User: The target is a bacterial cupin type-2 domain-containing protein. What site does this antibody Fv address?

Target: MELKHFPAVDAVTFDSDKVKGVSGRVLIGKDDGAGHFCMRLFEIEPGGYTPRHSHDWEHEMFFHQGEGEVLGNGAWNAVRPGSVIYMPGGEEHQIRNTGTTPLVVVCLVPSFAPEM

Starting Fv: VH: EVQLLESGGGLVQPGGSLRLSCAASGFLLFQYDMSWVRQAPGKGLEWVSSIPAFWDVEYYADSVKGRFTISRDNSKNTLYLQMNSLRAEDTAVYYCARIKRLKNKLFGYFDVWGQGTTVTVSS VL: QAVLTQPASLSASPGASASLTCTLRSGISVGDYYIYWYQQKPGSPPQYLLRYYSDSNKQQGSGVPSRFSGSKDASANAGILLISGLQSEDEADYYCMINHGNATVFGGGTKLTVL

Here is the predicted structure of the unmutated complex.
Amino acid sequence: MELKHFPAVDAVTFDSDKVKGVSGRVLIGKDDGAGHFCMRLFEIEPGGYTPRHSHDWEHEMFFHQGEGEVLGNGAWNAVRPGSVIYMPGGEEHQIRNTGTTPLVVVCLVPSFAPEM
Amino acid sequence: EVQLLESGGGLVQPGGSLRLSCAASGFLLFQYDMSWVRQAPGKGLEWVSSIPAFWDVEYYADSVKGRFTISRDNSKNTLYLQMNSLRAEDTAVYYCARIKRLKNKLFGYFDVWGQGTTVTVSS
Amino acid sequence: QAVLTQPASLSASPGASASLTCTLRSGISVGDYYIYWYQQKPGSPPQYLLRYYSDSNKQQGSGVPSRFSGSKDASANAGILLISGLQSEDEADYYCMINHGNATVFGGGTKLTVL
Repeated sequence: MELKHFPAVDAVTFDSDKVKGVSGRVLIGKDDGAGHFCMRLFEIEPGGYTPRHSHDWEHEMFFHQGEGEVLGNGAWNAVRPGSVIYMPGGEEHQIRNTGTTPLVVVCLVPSFAPEM
Repeated sequence: EVQLLESGGGLVQPGGSLRLSCAASGFLLFQYDMSWVRQAPGKGLEWVSSIPAFWDVEYYADSVKGRFTISRDNSKNTLYLQMNSLRAEDTAVYYCARIKRLKNKLFGYFDVWGQGTTVTVSS
Repeated sequence: QAVLTQPASLSASPGASASLTCTLRSGISVGDYYIYWYQQKPGSPPQYLLRYYSDSNKQQGSGVPSRFSGSKDASANAGILLISGLQSEDEADYYCMINHGNATVFGGGTKLTVL
């Protein structure tokens, strides 16, 4: 059994022309013995955003904290704590923090996808 | 067996362009961060560019920004380096390299290298 | 000022030890970085040797002999590659590397000669 507290897991900070104010953590992945899916956590600062992109694998998302919007099916959709999303493979998506506090999302992908 | 094979090097005039290719075998390119590293004749290693498997966020050395473009075609399992506005100082052996990322770090180290392809920029 | 500085050359006798240094510029601290080391022999691509962050956070490359080891000298702001029991096949160029900001940075390399 692997038991962790997510703030103690090291984070990677992303900041470029395509991604702003994002930190990411692989919480549980291959190095923990997880062979079927990978659990990541992303924190997005106010005004921050993930890249707008698509890929062949799906996401399952749970919004833990904050408010923002998710691009899906060609439209921006509001999210808040407790929002859940299935993002199919092939669908263009992006997350942006439209609120004033950190937007915190747990994101699962299949184990064959890049973990981070 | 994991292998990387570069191609597309050659002789080119200053201001010209070349496209390097790196065919990967023995692993799926989309699962790995990839990089180009060059070495001028008789000189040390110089990192050129990296492209993460995670998100399309390309990174470049200052010496090549605006002139070089890294990309990948996962359906062909091939990494590319488009080199434009070539200069004499771009003369080097260009290595394709696979990055082994450390958990929860942006970058890692180069665990697999190709044999390199030679680019010569000369009048 | 270069981010990483290595002496251009170093000589040592067979069976002795060689200590290769990789000094970080002022303004950044060796304690904050993984120091990666590569060996390159003439006509060949580089090969990964090992990395060192701390005694509890280090890794030897696959097939790399235990006589290669990493460490840090905090007072010199430097990473160190120690090669003990030097053999003739250890004659090569050695590069250190760090990841700094959004870039990967190599040192200038040290040519090790085994006399």

Model: It covers strands and loops bearing Phe14, Val19, Phe42 and the terminal Met116, beside acidic Asp31 and Asp32. Antibody residues are marked VH or VL and numbered sequentially along each chain; unmarked residues are the target's. All structures and outcomes are computed, not measured, and may be mistaken.

User: The starting Fv is our first reference. Should VH lysine 105 to glycine plus leucine 106 to isoleucine go into affinity maturation?

Model: VH Lys105 grazes Asp10 and Val12, while VH Leu106 rests on Val12 and Phe14. No; the pair seems to undermine predicted binding severely. No reliable pose emerges, but added flexibility or altered branching might unsettle CDR-H3.

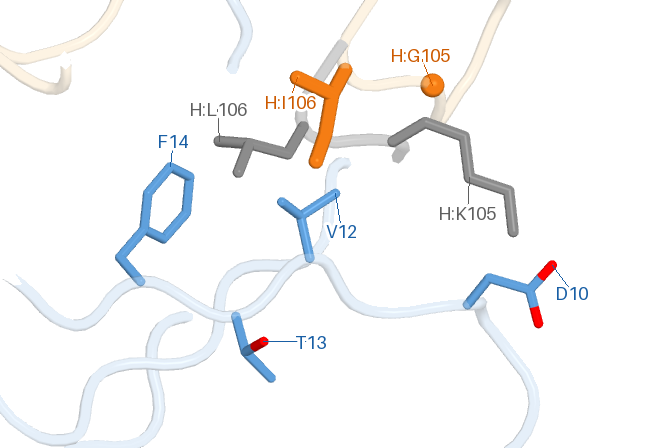
VH lysine 105 to glycine and leucine 106 to isoleucine near Val12 and Phe14, with old side chains gray, new ones orange and target residues blue. Only one of the repeated predictions is pictured each time, with dashes for its possible hydrogen bonds; the discussion ignores those that don't recur across predictions.

User: If VH alanine 53 to lysine and arginine 101 to phenylalanine were the only differences, would binding stay the same?

Model: VH Ala53 touches Pro114, and VH Arg101 hydrogen-bonds to the Met116 backbone. No, predicted binding drops sharply. The model finds no dependable placement; lysine may crowd the site, and phenylalanine cannot make that bond.

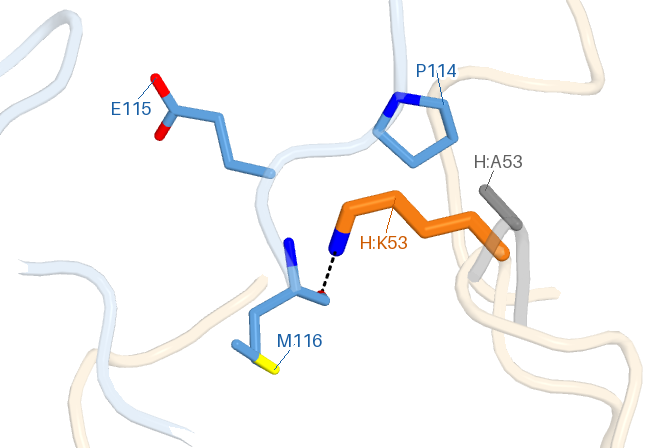
VH alanine 53 to lysine beside Pro114, Glu115 and Met116.

User: VH Val57 contacts Val19. Does VH valine 57 to leucine make a weaker binder?

Model: No, a stronger one is predicted, and this candidate becomes the reference. The longer leucine keeps Val19 and reaches Phe14, probably burying more hydrophobic surface.

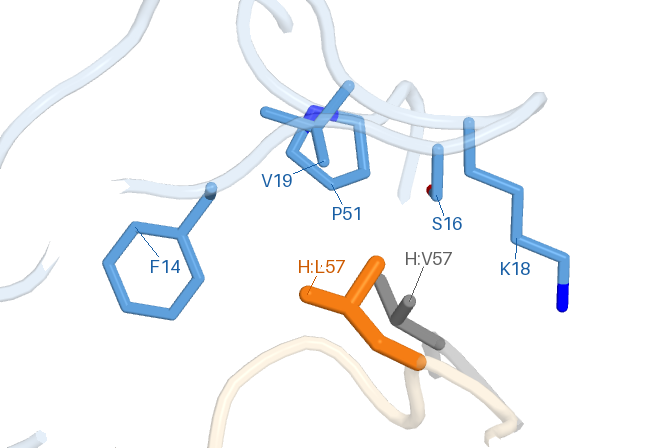
VH valine 57 to leucine near Phe14 and Val19.

User: VH Lys103 touches Val26 and forms a salt bridge with Asp32. Up, down or flat after VH lysine 103 to arginine?

Model: Up, by prediction, so the swap is carried forward. Arginine pairs with both Asp31 and Asp32. Its broad charged group likely suits this acidic patch, despite nearby Lys4.

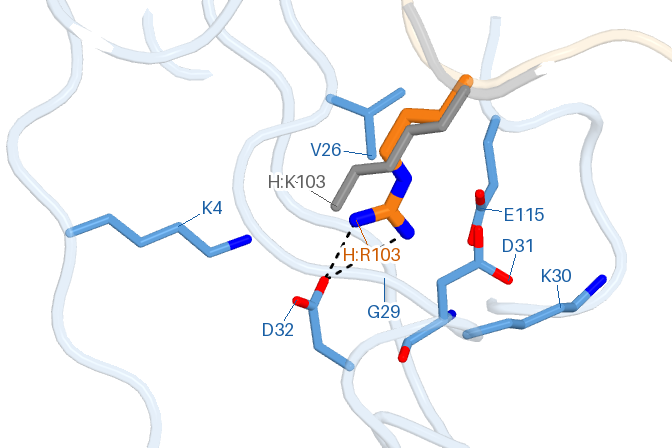
VH lysine 103 to arginine with Lys4, Val26, Asp31 and Asp32.

User: I need something at least as good as the reference. Does VH tryptophan 55 to glycine, with VH isoleucine 99 to valine and VL aspartate 32 to serine, clear that bar?

Model: VH Trp55 sits among Phe14, Val19, Val22, Phe42, Thr50 and Pro51; the other two have no lasting contact. No, it is predicted to fall far short. No trustworthy pose results, perhaps because that pocket is vacated with nothing to compensate.

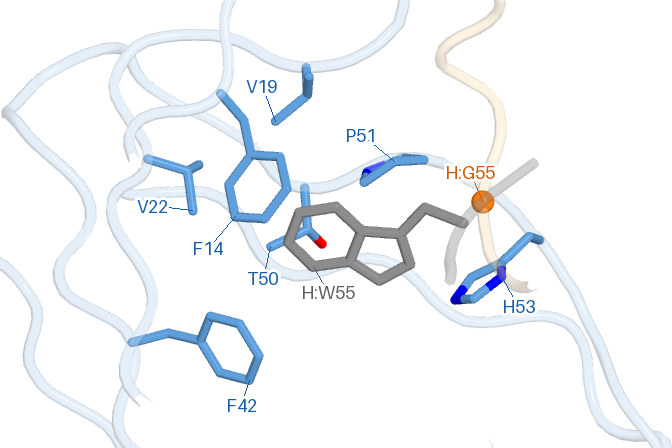
VH tryptophan 55 to glycine, overlaid on the earlier pose, near Phe14, Val19 and Phe42.

User: Should VH phenylalanine 54 to leucine plus tyrosine 109 to proline enter maturation?

Model: VH Phe54 meets Phe14, Phe42 and Met116; VH Tyr109 has no regular target partner. Yes; the pair seems to boost modelled binding and joins the reference. VH Leu54 keeps Phe14 and Met116, VH Pro109 gains no partner, and VH Leu57 adds Ser16. These contacts don't clearly explain the gain, and neither swap can be credited alone.

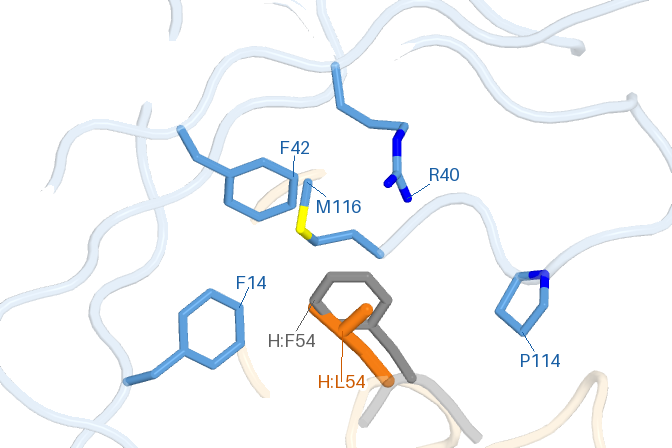
VH phenylalanine 54 to leucine near Phe14, Phe42 and Met116.

User: With only VH leucine 57 to valine and arginine 103 to aspartate, would binding hold steady?

Model: VH Leu57 touches Phe14, Ser16, Lys18 and Val19, while VH Arg103 now pairs with Asp31, Asp32 and Glu115. No, it is expected to plunge. There is no credible pose; aspartate probably repels the acidic patch, while valine undoes an earlier gain.

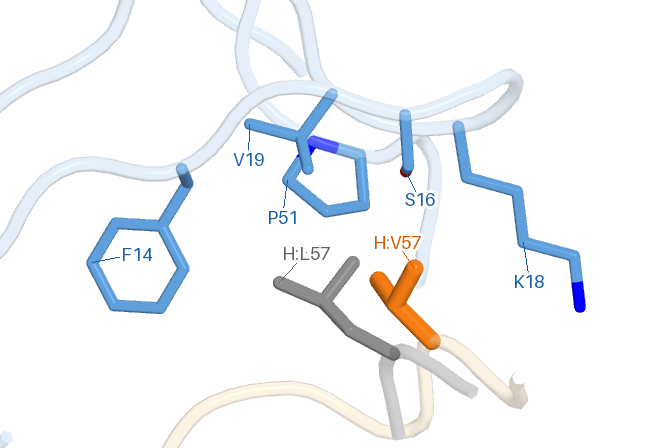
VH leucine 57 to valine beside Phe14, Ser16, Lys18 and Val19.

User: Do VH leucine 54 to phenylalanine and tryptophan 55 to glycine weaken the binder?

Model: VH Leu54 leans on Phe14 and Met116, and VH Trp55 fills its pocket, also touching His53. Yes, it is predicted to be far weaker. The Fv docks differently, with neither position holding the target, so phenylalanine alone apparently cannot cover for the missing tryptophan.

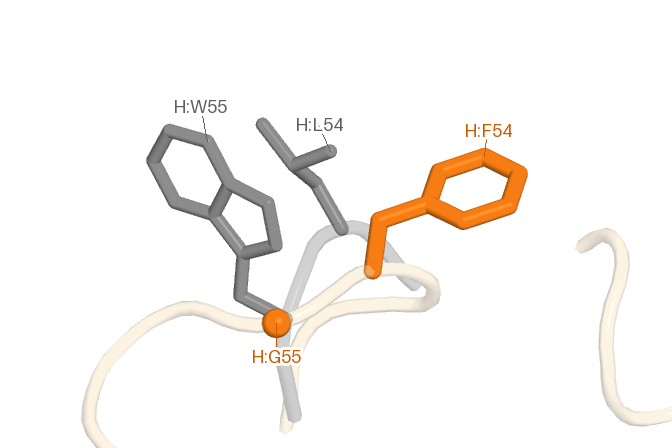
Overlay of VH leucine 54 to phenylalanine and tryptophan 55 to glycine, with no target residue in view.

User: Up, down or flat after VH arginine 101 to histidine and asparagine 104 to tyrosine?

Model: VH Arg101 hydrogen-bonds to the backbone at Met116, and VH Asn104 does so at Asp10 and Val26. Far down, in the model. Histidine still touches Met116 and tyrosine Asp10, but those bonds vanish, as does the salt bridge from VH Glu58 to Lys18. The rings probably cannot reproduce the bonding geometry.

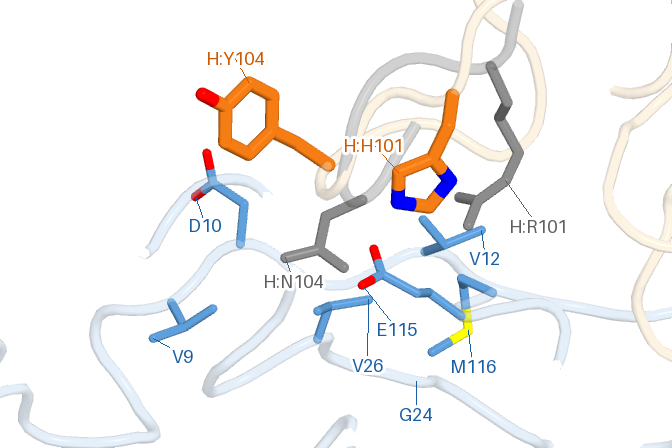
VH arginine 101 to histidine and asparagine 104 to tyrosine near Asp10, Val26 and Met116.

User: Does a candidate with VH aspartate 33 to serine, proline 52 to leucine and tryptophan 55 to glycine at least match the reference?

Model: Of these, only VH Trp55 consistently engages the target, in its pocket. No, the prediction falls far below it. Glycine only brushes His53, neither other swap makes a stable contact, and VH Arg103 loses Glu115. The pocket likely stays underfilled.

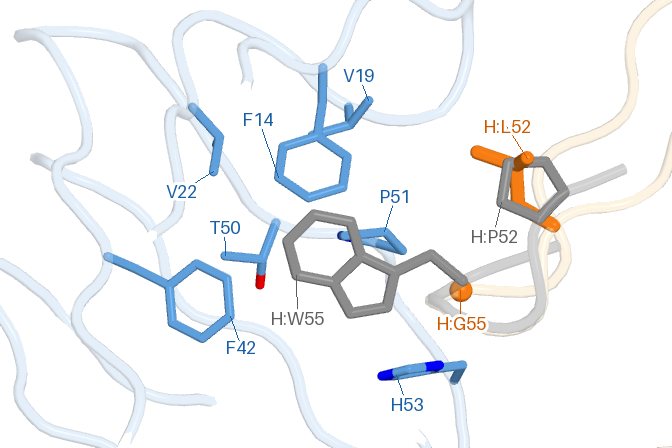
VH proline 52 to leucine and tryptophan 55 to glycine near Phe14, Phe42 and His53.

User: Should VH tryptophan 55 to glycine, the pocket swap on its own, go into maturation?

Model: No; it seems to undermine computed binding badly. The pose changes and glycine holds no contact, suggesting that tryptophan anchors this version of CDR-H2.

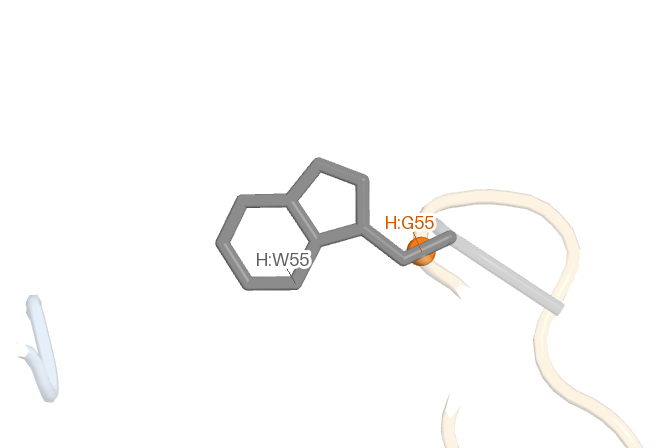
Overlay of VH tryptophan 55 to glycine, with no target residue in view.

User: Would binding remain the same with VH tryptophan 55 to valine and asparagine 104 to methionine?

Model: These replace the pocket residue and the backbone partner of Asp10 and Val26. No, it is predicted to decrease greatly. No convincing pose appears; valine is probably too small for the pocket, and methionine lacks asparagine's hydrogen-bonding amide.

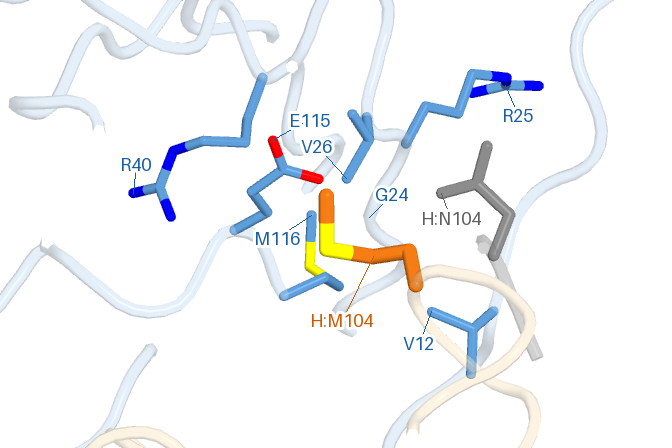
VH asparagine 104 to methionine, overlaid on the earlier pose, near Arg25 and Val26.

User: Do VH leucine 54 to isoleucine and tryptophan 55 to glycine make a weaker binder?

Model: Both old residues touch Phe14, with leucine also on Met116 and tryptophan in the pocket. Yes, much weaker by prediction. Isoleucine meets Pro114 and Met116 but leaves Phe14, and glycine skims Pro51 and His53. Neither seems to replace the lost ring.

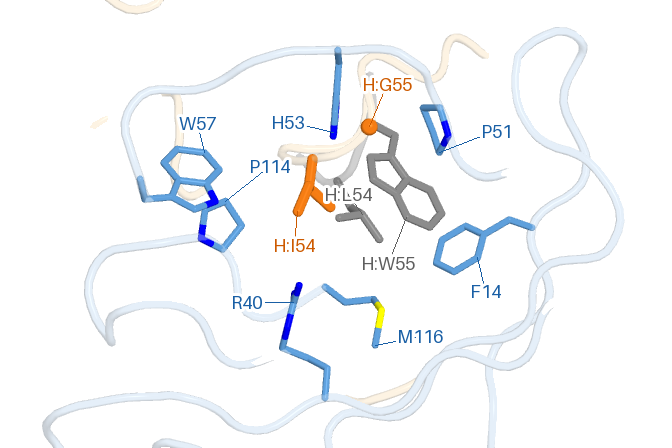
VH leucine 54 to isoleucine and tryptophan 55 to glycine near Phe14, Pro51, Pro114 and Met116.

User: VH Arg101 lies against Met116 and bonds to its backbone. Up, down or flat after VH arginine 101 to phenylalanine alone?

Model: Down, as modelled. Phenylalanine merely grazes Glu115 and Met116, VH Arg103 loses Glu115, and VH Trp55 loses Val19. The target's acidic end probably prefers a positively charged hydrogen-bond donor.

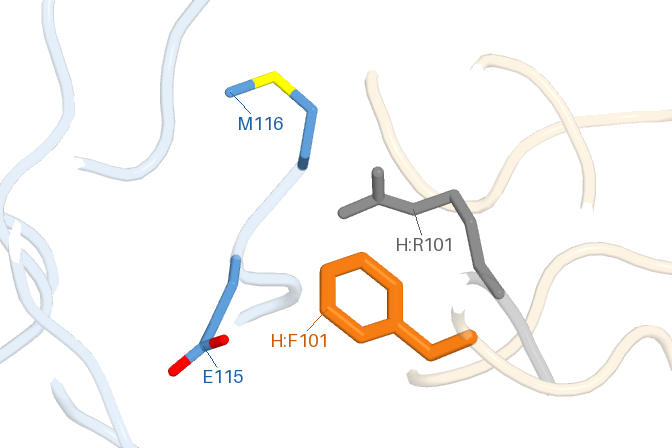
VH arginine 101 to phenylalanine beside Glu115 and Met116.

User: Does combining VH proline 52 to leucine, leucine 54 to phenylalanine and tryptophan 55 to glycine clear the reference's bar?

Model: VH Pro52 has no lasting contact, VH Leu54 touches Phe14 and Met116, and VH Trp55 occupies the pocket. Yes, it is predicted to surpass the reference, and replaces it. VH Leu52 and VH Leu106 gain Phe14, while VH Phe54 spans Phe14, Phe42, Pro51 and Met116. Glycine makes only glancing contacts.

The earlier candidate with just the latter two swaps fares far worse, so VH Leu52 makes the difference in this setting. Replacing proline may let the loop reshape so that phenylalanine takes over part of tryptophan's role.

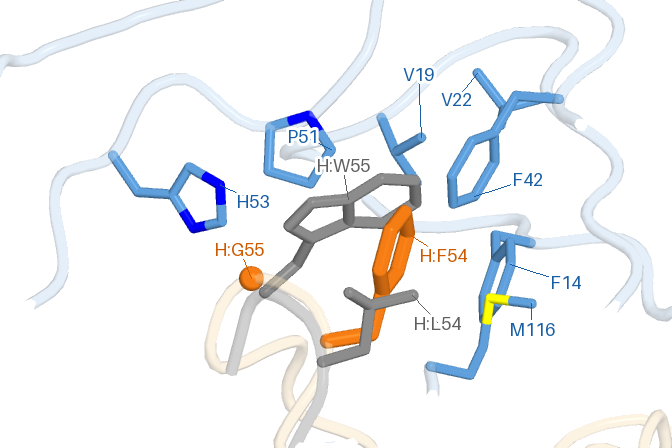
VH leucine 54 to phenylalanine and tryptophan 55 to glycine near Phe14, Phe42, Pro51 and Met116.

User: Should VH phenylalanine 30 to asparagine, leucine 52 to glutamine and aspartate 56 to serine go into maturation?

Model: VH Phe30 nestles against Trp57, Phe112 and Pro114, VH Leu52 meets Phe14, and VH Asp56 brushes Lys18. No; together they seem to cut predicted binding steeply. The model cannot settle on a pose, plausibly because polar amides replace two hydrophobic contacts.

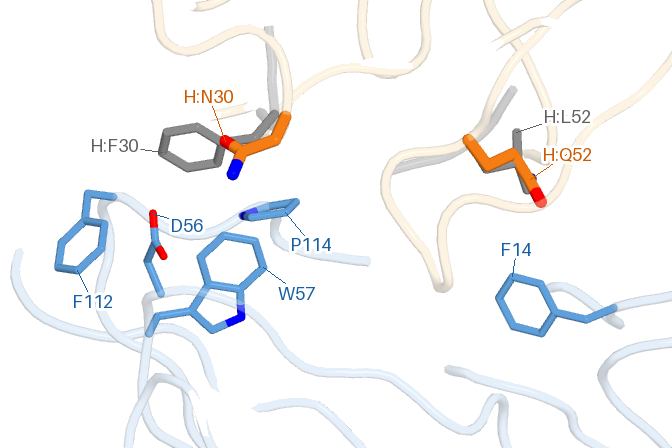
VH phenylalanine 30 to asparagine and leucine 52 to glutamine near Phe14, Trp57 and Phe112.

User: Which candidate is best overall?

Model: The one carrying VH Leu52, Gly55, Leu57, Arg103 and Pro109, with VL unchanged. It is predicted to bind far better than the start.

Its sequence: VH: EVQLLESGGGLVQPGGSLRLSCAASGFLLFQYDMSWVRQAPGKGLEWVSSILAFGDLEYYADSVKGRFTISRDNSKNTLYLQMNSLRAEDTAVYYCARIKRLRNKLFGPFDVWGQGTTVTVSS VL: QAVLTQPASLSASPGASASLTCTLRSGISVGDYYIYWYQQKPGSPPQYLLRYYSDSNKQQGSGVPSRFSGSKDASANAGILLISGLQSEDEADYYCMINHGNATVFGGGTKLTVL

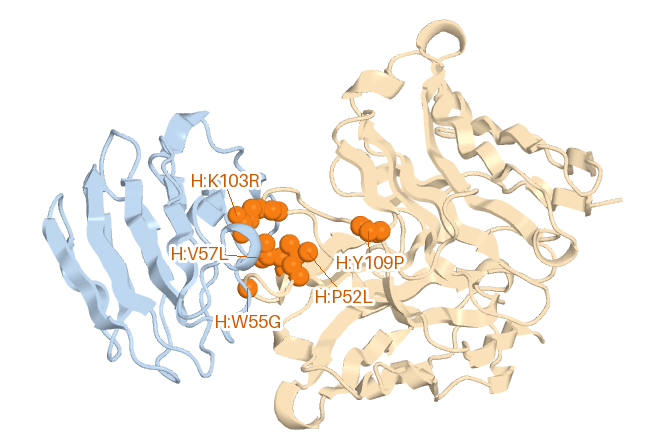
The whole complex, with the target pale blue, the Fv pale orange and side chains differing from the start as orange spheres.

User: What does this target want from a binder?

Model: The predictions favor hydrophobic cover around Phe14 from VH Leu52, Phe54, Leu57 and Leu106, plus aromatic VH Phe30 against Trp57 and Phe112. Among polar contacts, they favor VH Arg103 at the acidic patch, VH Glu58 opposite Lys18, and hydrogen bonds to the target's backbone from VH Gln31, Arg101 and Asn104.

They disfavor phenylalanine at VH 101 and, judging only from combined swaps, acid at VH 103, bulky replacements at VH 104 and polar residues at VH 30 and 52. Above all, they argue against removing VH Trp55 unless neighboring residues compensate, as VH Leu52 and VH Phe54 together appear to do.